The target was an Lrp/AsnC family transcriptional regulator from Streptomyces umbrinus.

Target sequence: MAVEDALKPFSRRVDPAALGYGLVAFMSLTMSQAEPESVHEGLLALPEVVEVHYTTGDADLLAHVVAMDTTDLHRITKAILAIDGVDRTSTAISLAEVIPYRPRSLLHRLANG

Starting nanobody, numbered sequentially along the chain: EVQVVESGGGLVQPGGSLRLSCAASGFTFSSSDGNMAWYRQAPGNQHERVAIIDQFGDAIYPDSVKGRFTISRDNAKNTGYLQMNSLKSEDTAVYYCARLLWDPDSFEGQWYWGQGTQVTVSS

Here is the predicted structure of the unmutated complex.
């Protein structure tokens, strides 16, 4: 079934909601082309930005952001826009987690397949 | 529709001063909670941010201008300012104002830029 080297240890992720960050938002960021390293450093300095991806399409980055409430999200959004190189944000607030992060479903497919 | 217009550029001798103004119009919501910034670009160089100020008046400057440049804002007039003192020849550049407008209903934020004003420091 599984080869020992193919199995990685699983660890429980910390749930940001348990830390008081009950609002989840997905932000599309448009960058000016001149400052990609300053944007990475600026985003790393914001603990509420829990992951960021380069994306295809109209925006340059997609950020997964957590906040305590909408007032906190406004503060975080302004902090992101203050990073030299970030030109525009567009935000989608998560209303509900319909399907949670679940790589275990892939393990079941591989084990049964 | 959103317009950002700089003024106050010109020719000045080394050691002199200039005050740049940045007026904004054409938006339908308050800009009092948005950030303002000044950038400059000399020929052959990349844009350099020389000041940014938040809605509370807290400002950040790079070392190249710290102590010589002061950004300020007058929210009642929708106007920002850059006071430039002790000017040096290396301050010669086109200066651009940028205004951050944030829509609280959509959570969208965007910087709007002016067309630039020339500052020339030479004897």
């Amino acid at each position: 079934m599984a080869v020992e080297d193919a199995l990685k240890p699983f660890s429980r992720r910390v749930d940001p909601a348990a830390l008081g960050y009950g609002l989840v938002a997905f932000m599309s960021l448009t960058m000016s082309q001149a400052e990609p390293e300053s944007v990475h450093e600026g985003l790393l300095a914001l603990p509420e930005v829990v992951e960021v991806h380069y994306t295809t399409g109209d925006a340059d980055l997609l950020a997964h952001v957590v906040a305590m409430d909408t007032t906190d999200l406004h503060r975080i959004t302004k902090a992101i826009l203050a990073i030299d190189g970030v030109d525009r944000t567009s935000t989608a607030i998560s209303l509900a987690e319909v399907i949670p992060y679940r790589p275990r479903s892939l393990l079941h497919r591989l084990a049964n397949g | 529709e959103v317009q950002v217009v700089e003024s106050g550029g010109g020719l000045v001798q080394p050691g002199g001063s200039l005050r740049l103004s940045c007026a904004a119009s054409g938006f339908t919501f308050s800009s009092s909670d948005g950030n303002m910034a000044w950038y400059r670009q000399a020929p052959g160089n990349q844009h350099e941010r020389v000041a940014i100020i938040d809605q509370f008046g807290d400002a950040i400057y790079p070392d190249s201008v710290k102590g010589r440049f002061t950004i300020s804002r007058d929210n009642a007039k929708n106007t920002g300012y850059l006071q430039m003192n002790s000017l040096k020849s290396e301050d010669t550049a086109v200066y651009y104002c940028a205004r951050l407008l944030w829509d609280p209903d959509s959570f969208e934020g965007q910087w709007y830029w002016g067309q630039g004003t020339q500052v020339t420091v030479s004897s």

All structures and changes in binding were predicted computationally, and none was measured in the laboratory.

In the first round, the binder replacement Glu108Leu was predicted to harm binding to the target. This CDR3 glutamate had rested against target Ser90, whereas the leucine variant could not be placed reliably. A hydrophobic side chain may have been unsuitable beside this polar part of the target strand. The starting design remained the baseline.

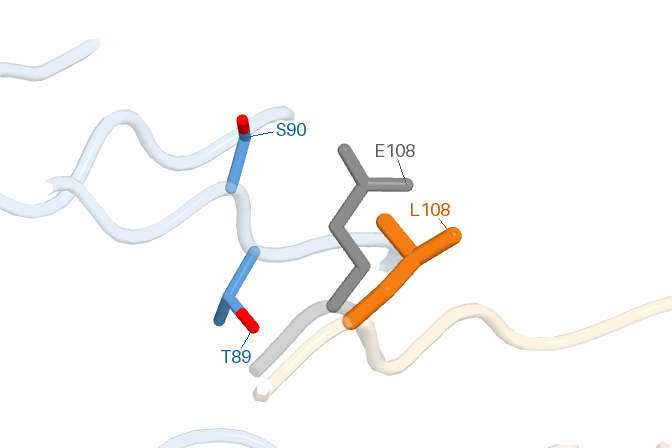
Glu108Leu beside target Thr89 and Ser90, with the old side chain gray, the new one orange and target residues blue. Each close-up shows one of several predicted models, with close polar atoms joined by dashes; the text follows the consensus of the predictions, so the two can differ.

According to the model, Phe107Ser probably diminished binding greatly. The CDR3 phenylalanine had packed against target Thr70, Leu73, Thr91 and Ile93, with its backbone hydrogen-bonded to Thr91. No dependable complex emerged with serine, which was presumably too small and polar to cover this patch between helix and strand.

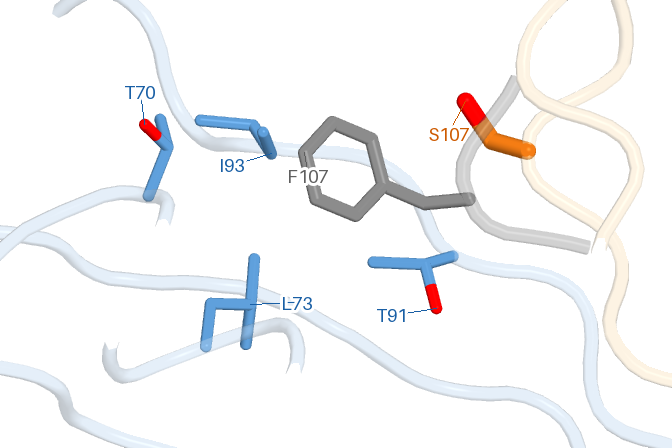
Phe107Ser with target Thr70, Leu73, Thr91 and Ile93.

With Gly109Glu, predicted affinity worsened sharply. This CDR3 glycine had been hydrogen-bonded to target Thr89, main chain to main chain, and the variant had no convincing binding mode. Such close backbone pairing may have left little room for a side chain.

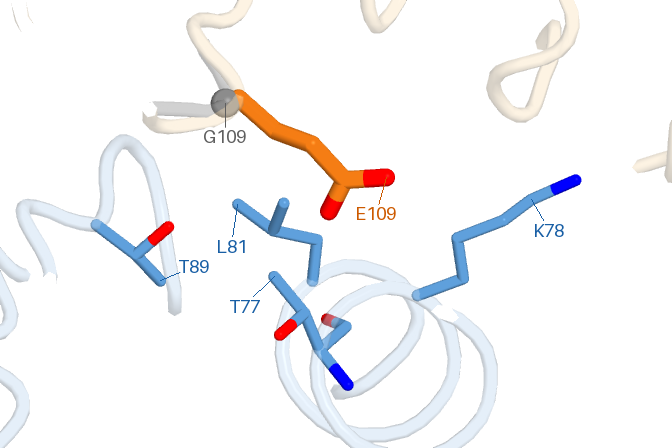
Gly109Glu superimposed on the earlier design's pose, with target Thr77, Lys78, Leu81 and Thr89.

The Gly34Gln variant retained the computed affinity of the baseline and was not adopted. Neither residue made a persistent contact with the target, suggesting that this CDR1 position could accommodate a larger side chain without benefiting from it.

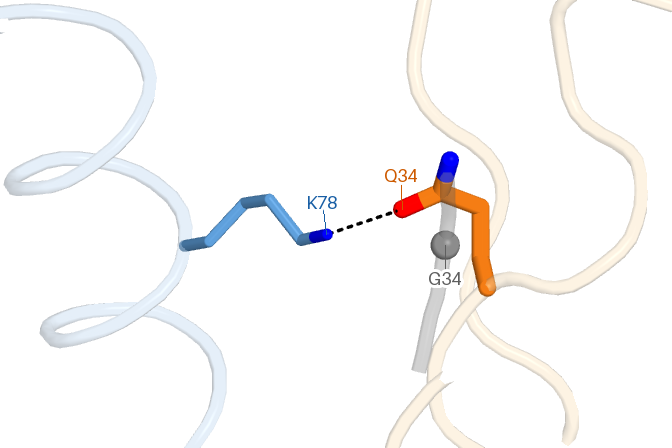
Gly34Gln with target Lys78.

For Ser106Val, the prediction was essentially unchanged binding, and serine was kept. Both residues only grazed target Thr91, so exchanging a hydroxyl for a branched hydrophobic group at this CDR3 position apparently mattered little.

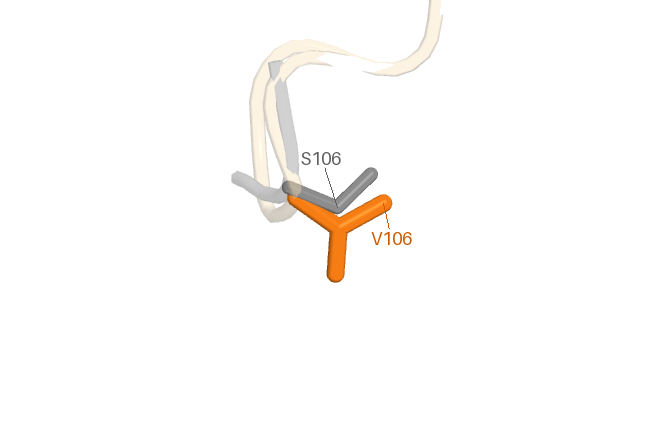
Ser106Val, with no target residue near enough to be drawn.

For binding to the target, Gln55Gly was predicted to be inconsequential. The CDR2 glutamine had formed a hydrogen bond with target Lys78, while glycine made no lasting contact. That bond seemed to contribute little, and the baseline stayed as it was.

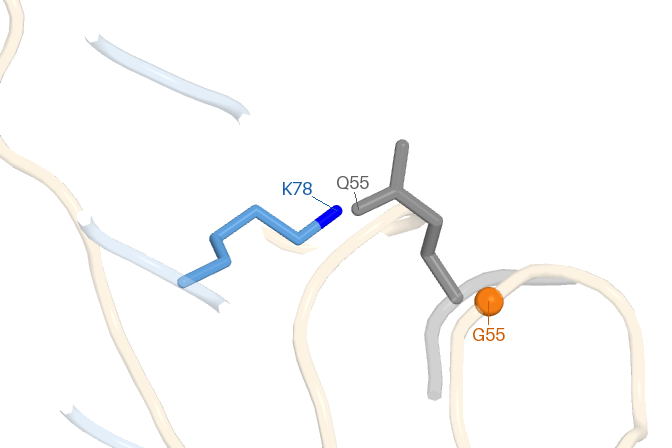
Gln55Gly with target Lys78.

The model indicated that Gly109Ser probably reduced binding severely. Glycine had paired with the backbone of target Thr89, but the serine variant could not be positioned with confidence. That so small a residue fared so poorly suggested a need for the minimal size or backbone flexibility of glycine.

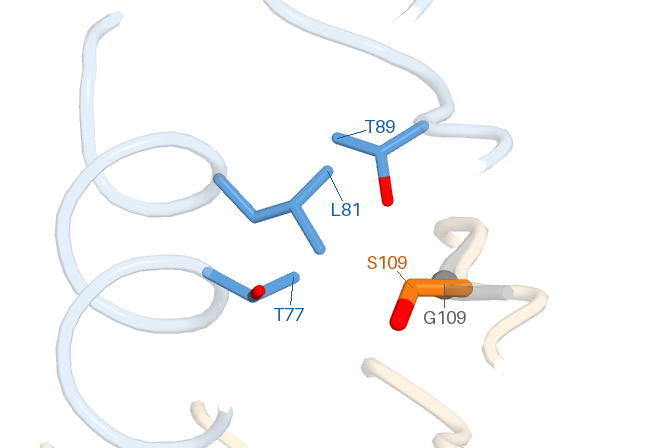
Gly109Ser with target Thr77, Leu81 and Thr89.

With Gln55Asp, predicted affinity improved. The hydrogen bond from glutamine to target Lys78 gave way to a salt bridge from aspartate. Since removing the neutral amide had made little difference, the gain plausibly came from placing a negative charge opposite the lysine. This variant became the baseline.

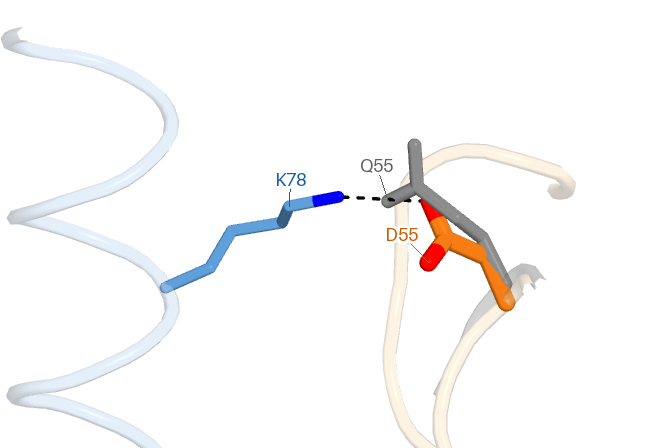
Gln55Asp with target Lys78.

The Gly109Leu variant had lower computed affinity than the new baseline and was set aside. Leucine lay against target His74 and Lys78, and the backbone bonds to Thr89 disappeared. Binder Glu108 gained a hydrogen bond to the backbone of target Thr91, but binder Phe107 lost its own bond to that residue and its packing against target Thr70 and Leu73. The loop appeared to accommodate leucine only by giving up more valuable interactions.

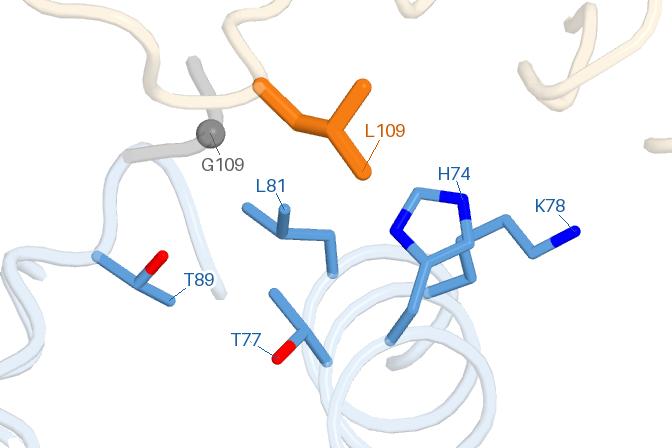
Gly109Leu with target His74, Thr77, Lys78, Leu81 and Thr89.

For Gly109Arg, the prediction was much weaker binding. The complex in which glycine paired with target Thr89 was no longer modelled reliably. Acidic, small polar, hydrophobic and basic residues had now all been unfavorable here, pointing to a constraint of geometry more than of charge.

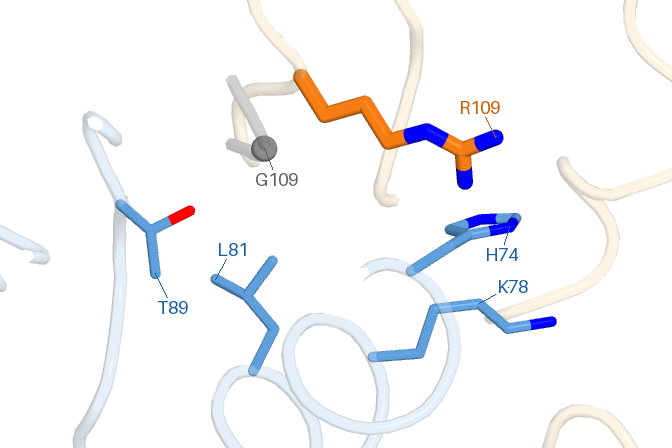
Gly109Arg superimposed on the earlier design's pose, with target His74, Lys78, Leu81 and Thr89.

In terms of target binding, Phe107Tyr was predicted to be neutral. Tyrosine preserved the backbone hydrogen bond to target Thr91 and the packing against Thr91 and Ile93, though not the contacts with Thr70 and Leu73. Set against the serine result, this suggested that either aromatic ring supplied enough bulk. Phenylalanine was retained.

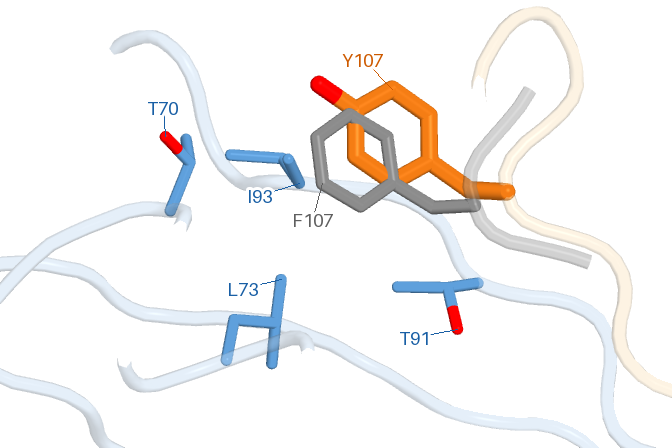
Phe107Tyr with target Thr70, Leu73, Thr91 and Ile93.

Judging from the model, Trp111Met probably weakened binding substantially. In the baseline, this CDR3 tryptophan hydrogen-bonded to the backbone of target Leu81 and Val86, lay against Leu81 and Asp87, and paired its main chain with that of Asp87. Methionine yielded no trustworthy arrangement, perhaps because it offered neither the broad, rigid surface of the indole ring nor its hydrogen-bond donor.

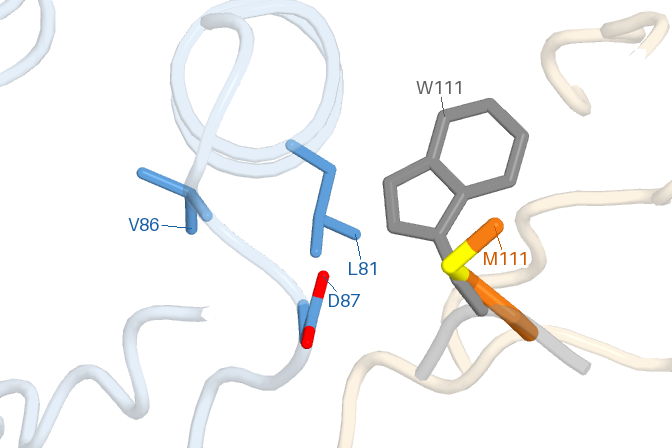
Trp111Met with target Leu81, Val86 and Asp87.

Following Glu108Asp, predicted affinity rose. Glutamate had only brushed target Thr89 and Ser90 in the current baseline, whereas aspartate packed against Ser90 and hydrogen-bonded to the backbone of Thr91. The shorter side chain probably held its carboxylate at a better distance from the strand, providing a polar interaction unavailable to leucine. Asp108 was carried forward alongside Asp55.

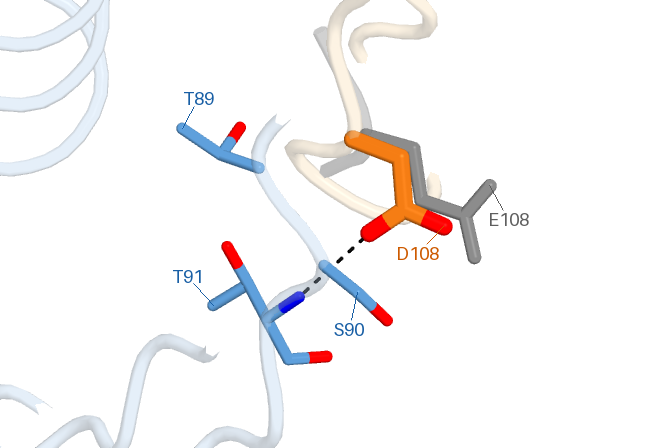
Glu108Asp with target Thr89, Ser90 and Thr91.

The Trp102Tyr variant showed a large gain in computed affinity over the baseline. Tryptophan at this CDR3 position had packed only against target His74, while tyrosine hydrogen-bonded to His74 and lay along the helix against His74, Thr77, Lys78 and Leu81. Binder Leu100 also reached target Lys78, although binder Asp108 lost its packing against target Ser90. The smaller, hydroxyl-bearing ring appeared to fit the helix face more closely, and it joined the baseline.

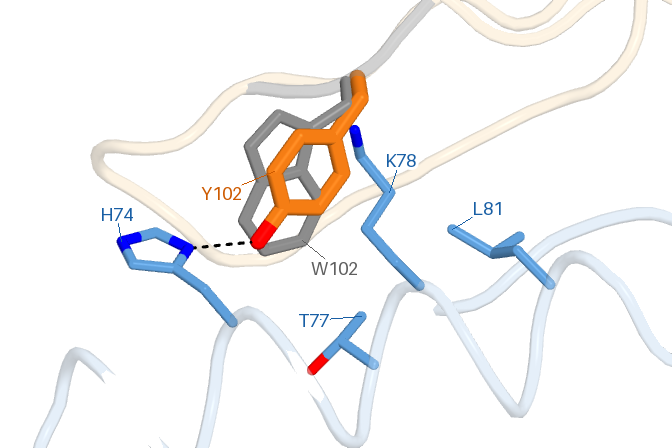
Trp102Tyr with target His74, Thr77, Lys78 and Leu81.

For Ile52Leu, modelled binding was about the same as in the baseline. Both isomers rested against target Ala82, suggesting that this small hydrophobic contact from CDR2 was insensitive to where the side chain branched. Isoleucine stayed.

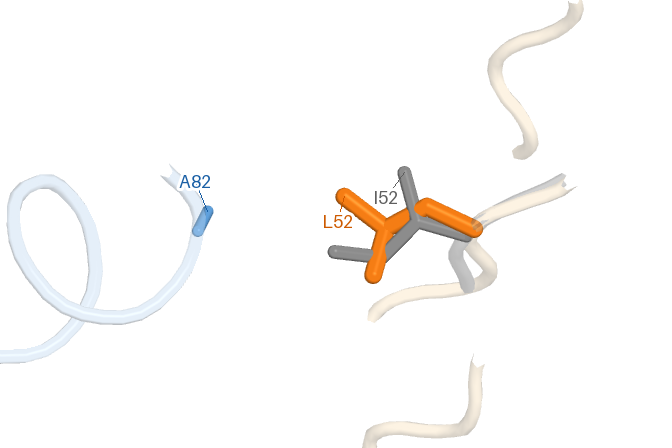
Ile52Leu with target Ala82.

For binding to the target, Tyr102Ala was predicted to be detrimental. Alanine made only glancing contact with target His74 and Lys78, giving up the hydrogen bond and the packing along the helix. Binder Leu100 lost its contact with target Lys78, while binder Pro104 settled against target His74. The result implied that the advantage of tyrosine went beyond removing the bulk of tryptophan, and tyrosine was kept.

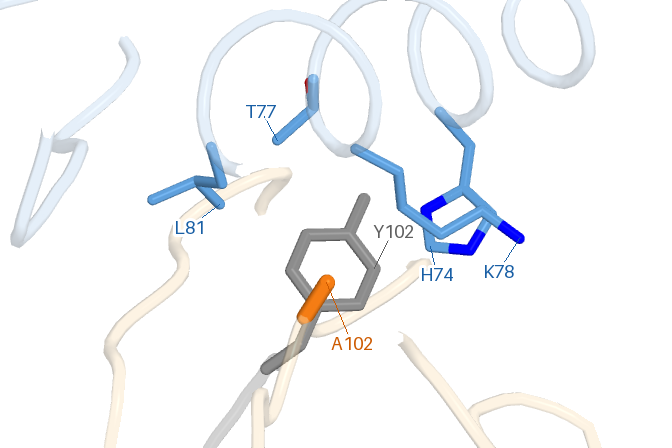
Tyr102Ala with target His74, Thr77, Lys78 and Leu81.

The model suggested that Pro104Leu probably had no effect on binding. The CDR3 proline had scarcely reached target His74, whereas leucine packed against it and formed a hydrogen bond to it through the binder backbone. These added contacts did not explain the neutral outcome, and the replacement was not carried forward.

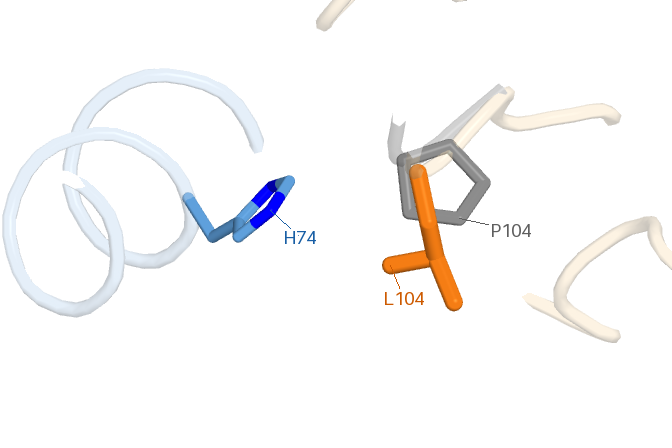
Pro104Leu with target His74.

With Ser106Lys, predicted affinity was maintained, and the baseline did not change. Lysine, like serine and valine, merely skimmed target Thr91, consistent with a peripheral position tolerant of different sizes and polarities.

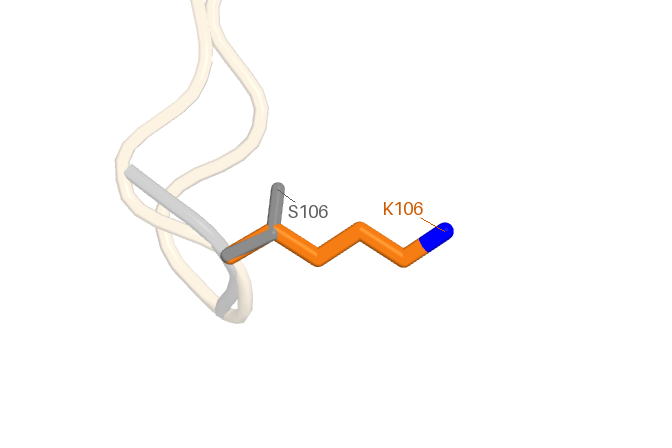
Ser106Lys, with no target residue near enough to be drawn.

The best design overall was Gln55Asp/Trp102Tyr/Glu108Asp, which had a confidently modelled interface and was predicted to bind far better than the starting nanobody.

Final sequence: EVQVVESGGGLVQPGGSLRLSCAASGFTFSSSDGNMAWYRQAPGNQHERVAIIDDFGDAIYPDSVKGRFTISRDNAKNTGYLQMNSLKSEDTAVYYCARLLYDPDSFDGQWYWGQGTQVTVSS

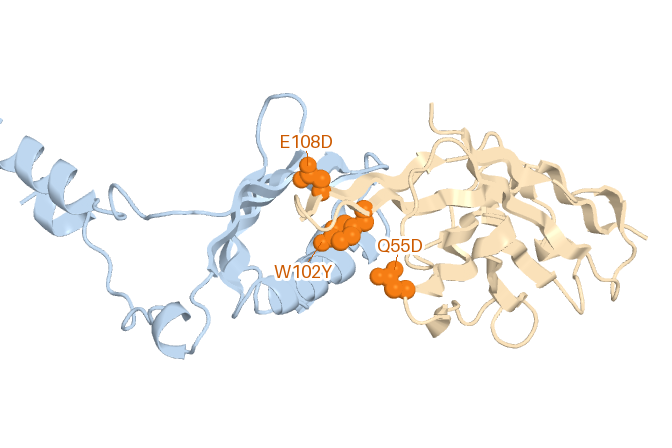
The whole final complex, with the target pale blue, the binder pale orange and the side chains that differ from the start as orange spheres.

Taken together, the predictions favored a binder whose CDR3 engaged both the target strand from Asp87 to Ile93 and the helix from Thr70 to Ala82. Along the strand, they favored an aromatic ring at binder position 107, a short acidic residue at 108, glycine at 109 for backbone pairing, and tryptophan at 111 for combined packing and hydrogen bonding. Against the helix, they favored tyrosine at binder position 102 and aspartate at 55, the latter opposite target Lys78. Binder Leu100 and Gln110 added packing, and framework Tyr39, Arg49 and Trp113 hydrogen-bonded to target Asp84, Ala82 and Asp87 respectively, although their importance was not tested.

Binder positions 34, 52, 104 and 106 tolerated the replacements tried without a predicted gain. The changes to avoid, according to the predictions, were adding a side chain at 109, removing the aromatic ring at 102, 107 or 111, and exchanging the acid at 108 for a hydrophobic residue such as leucine.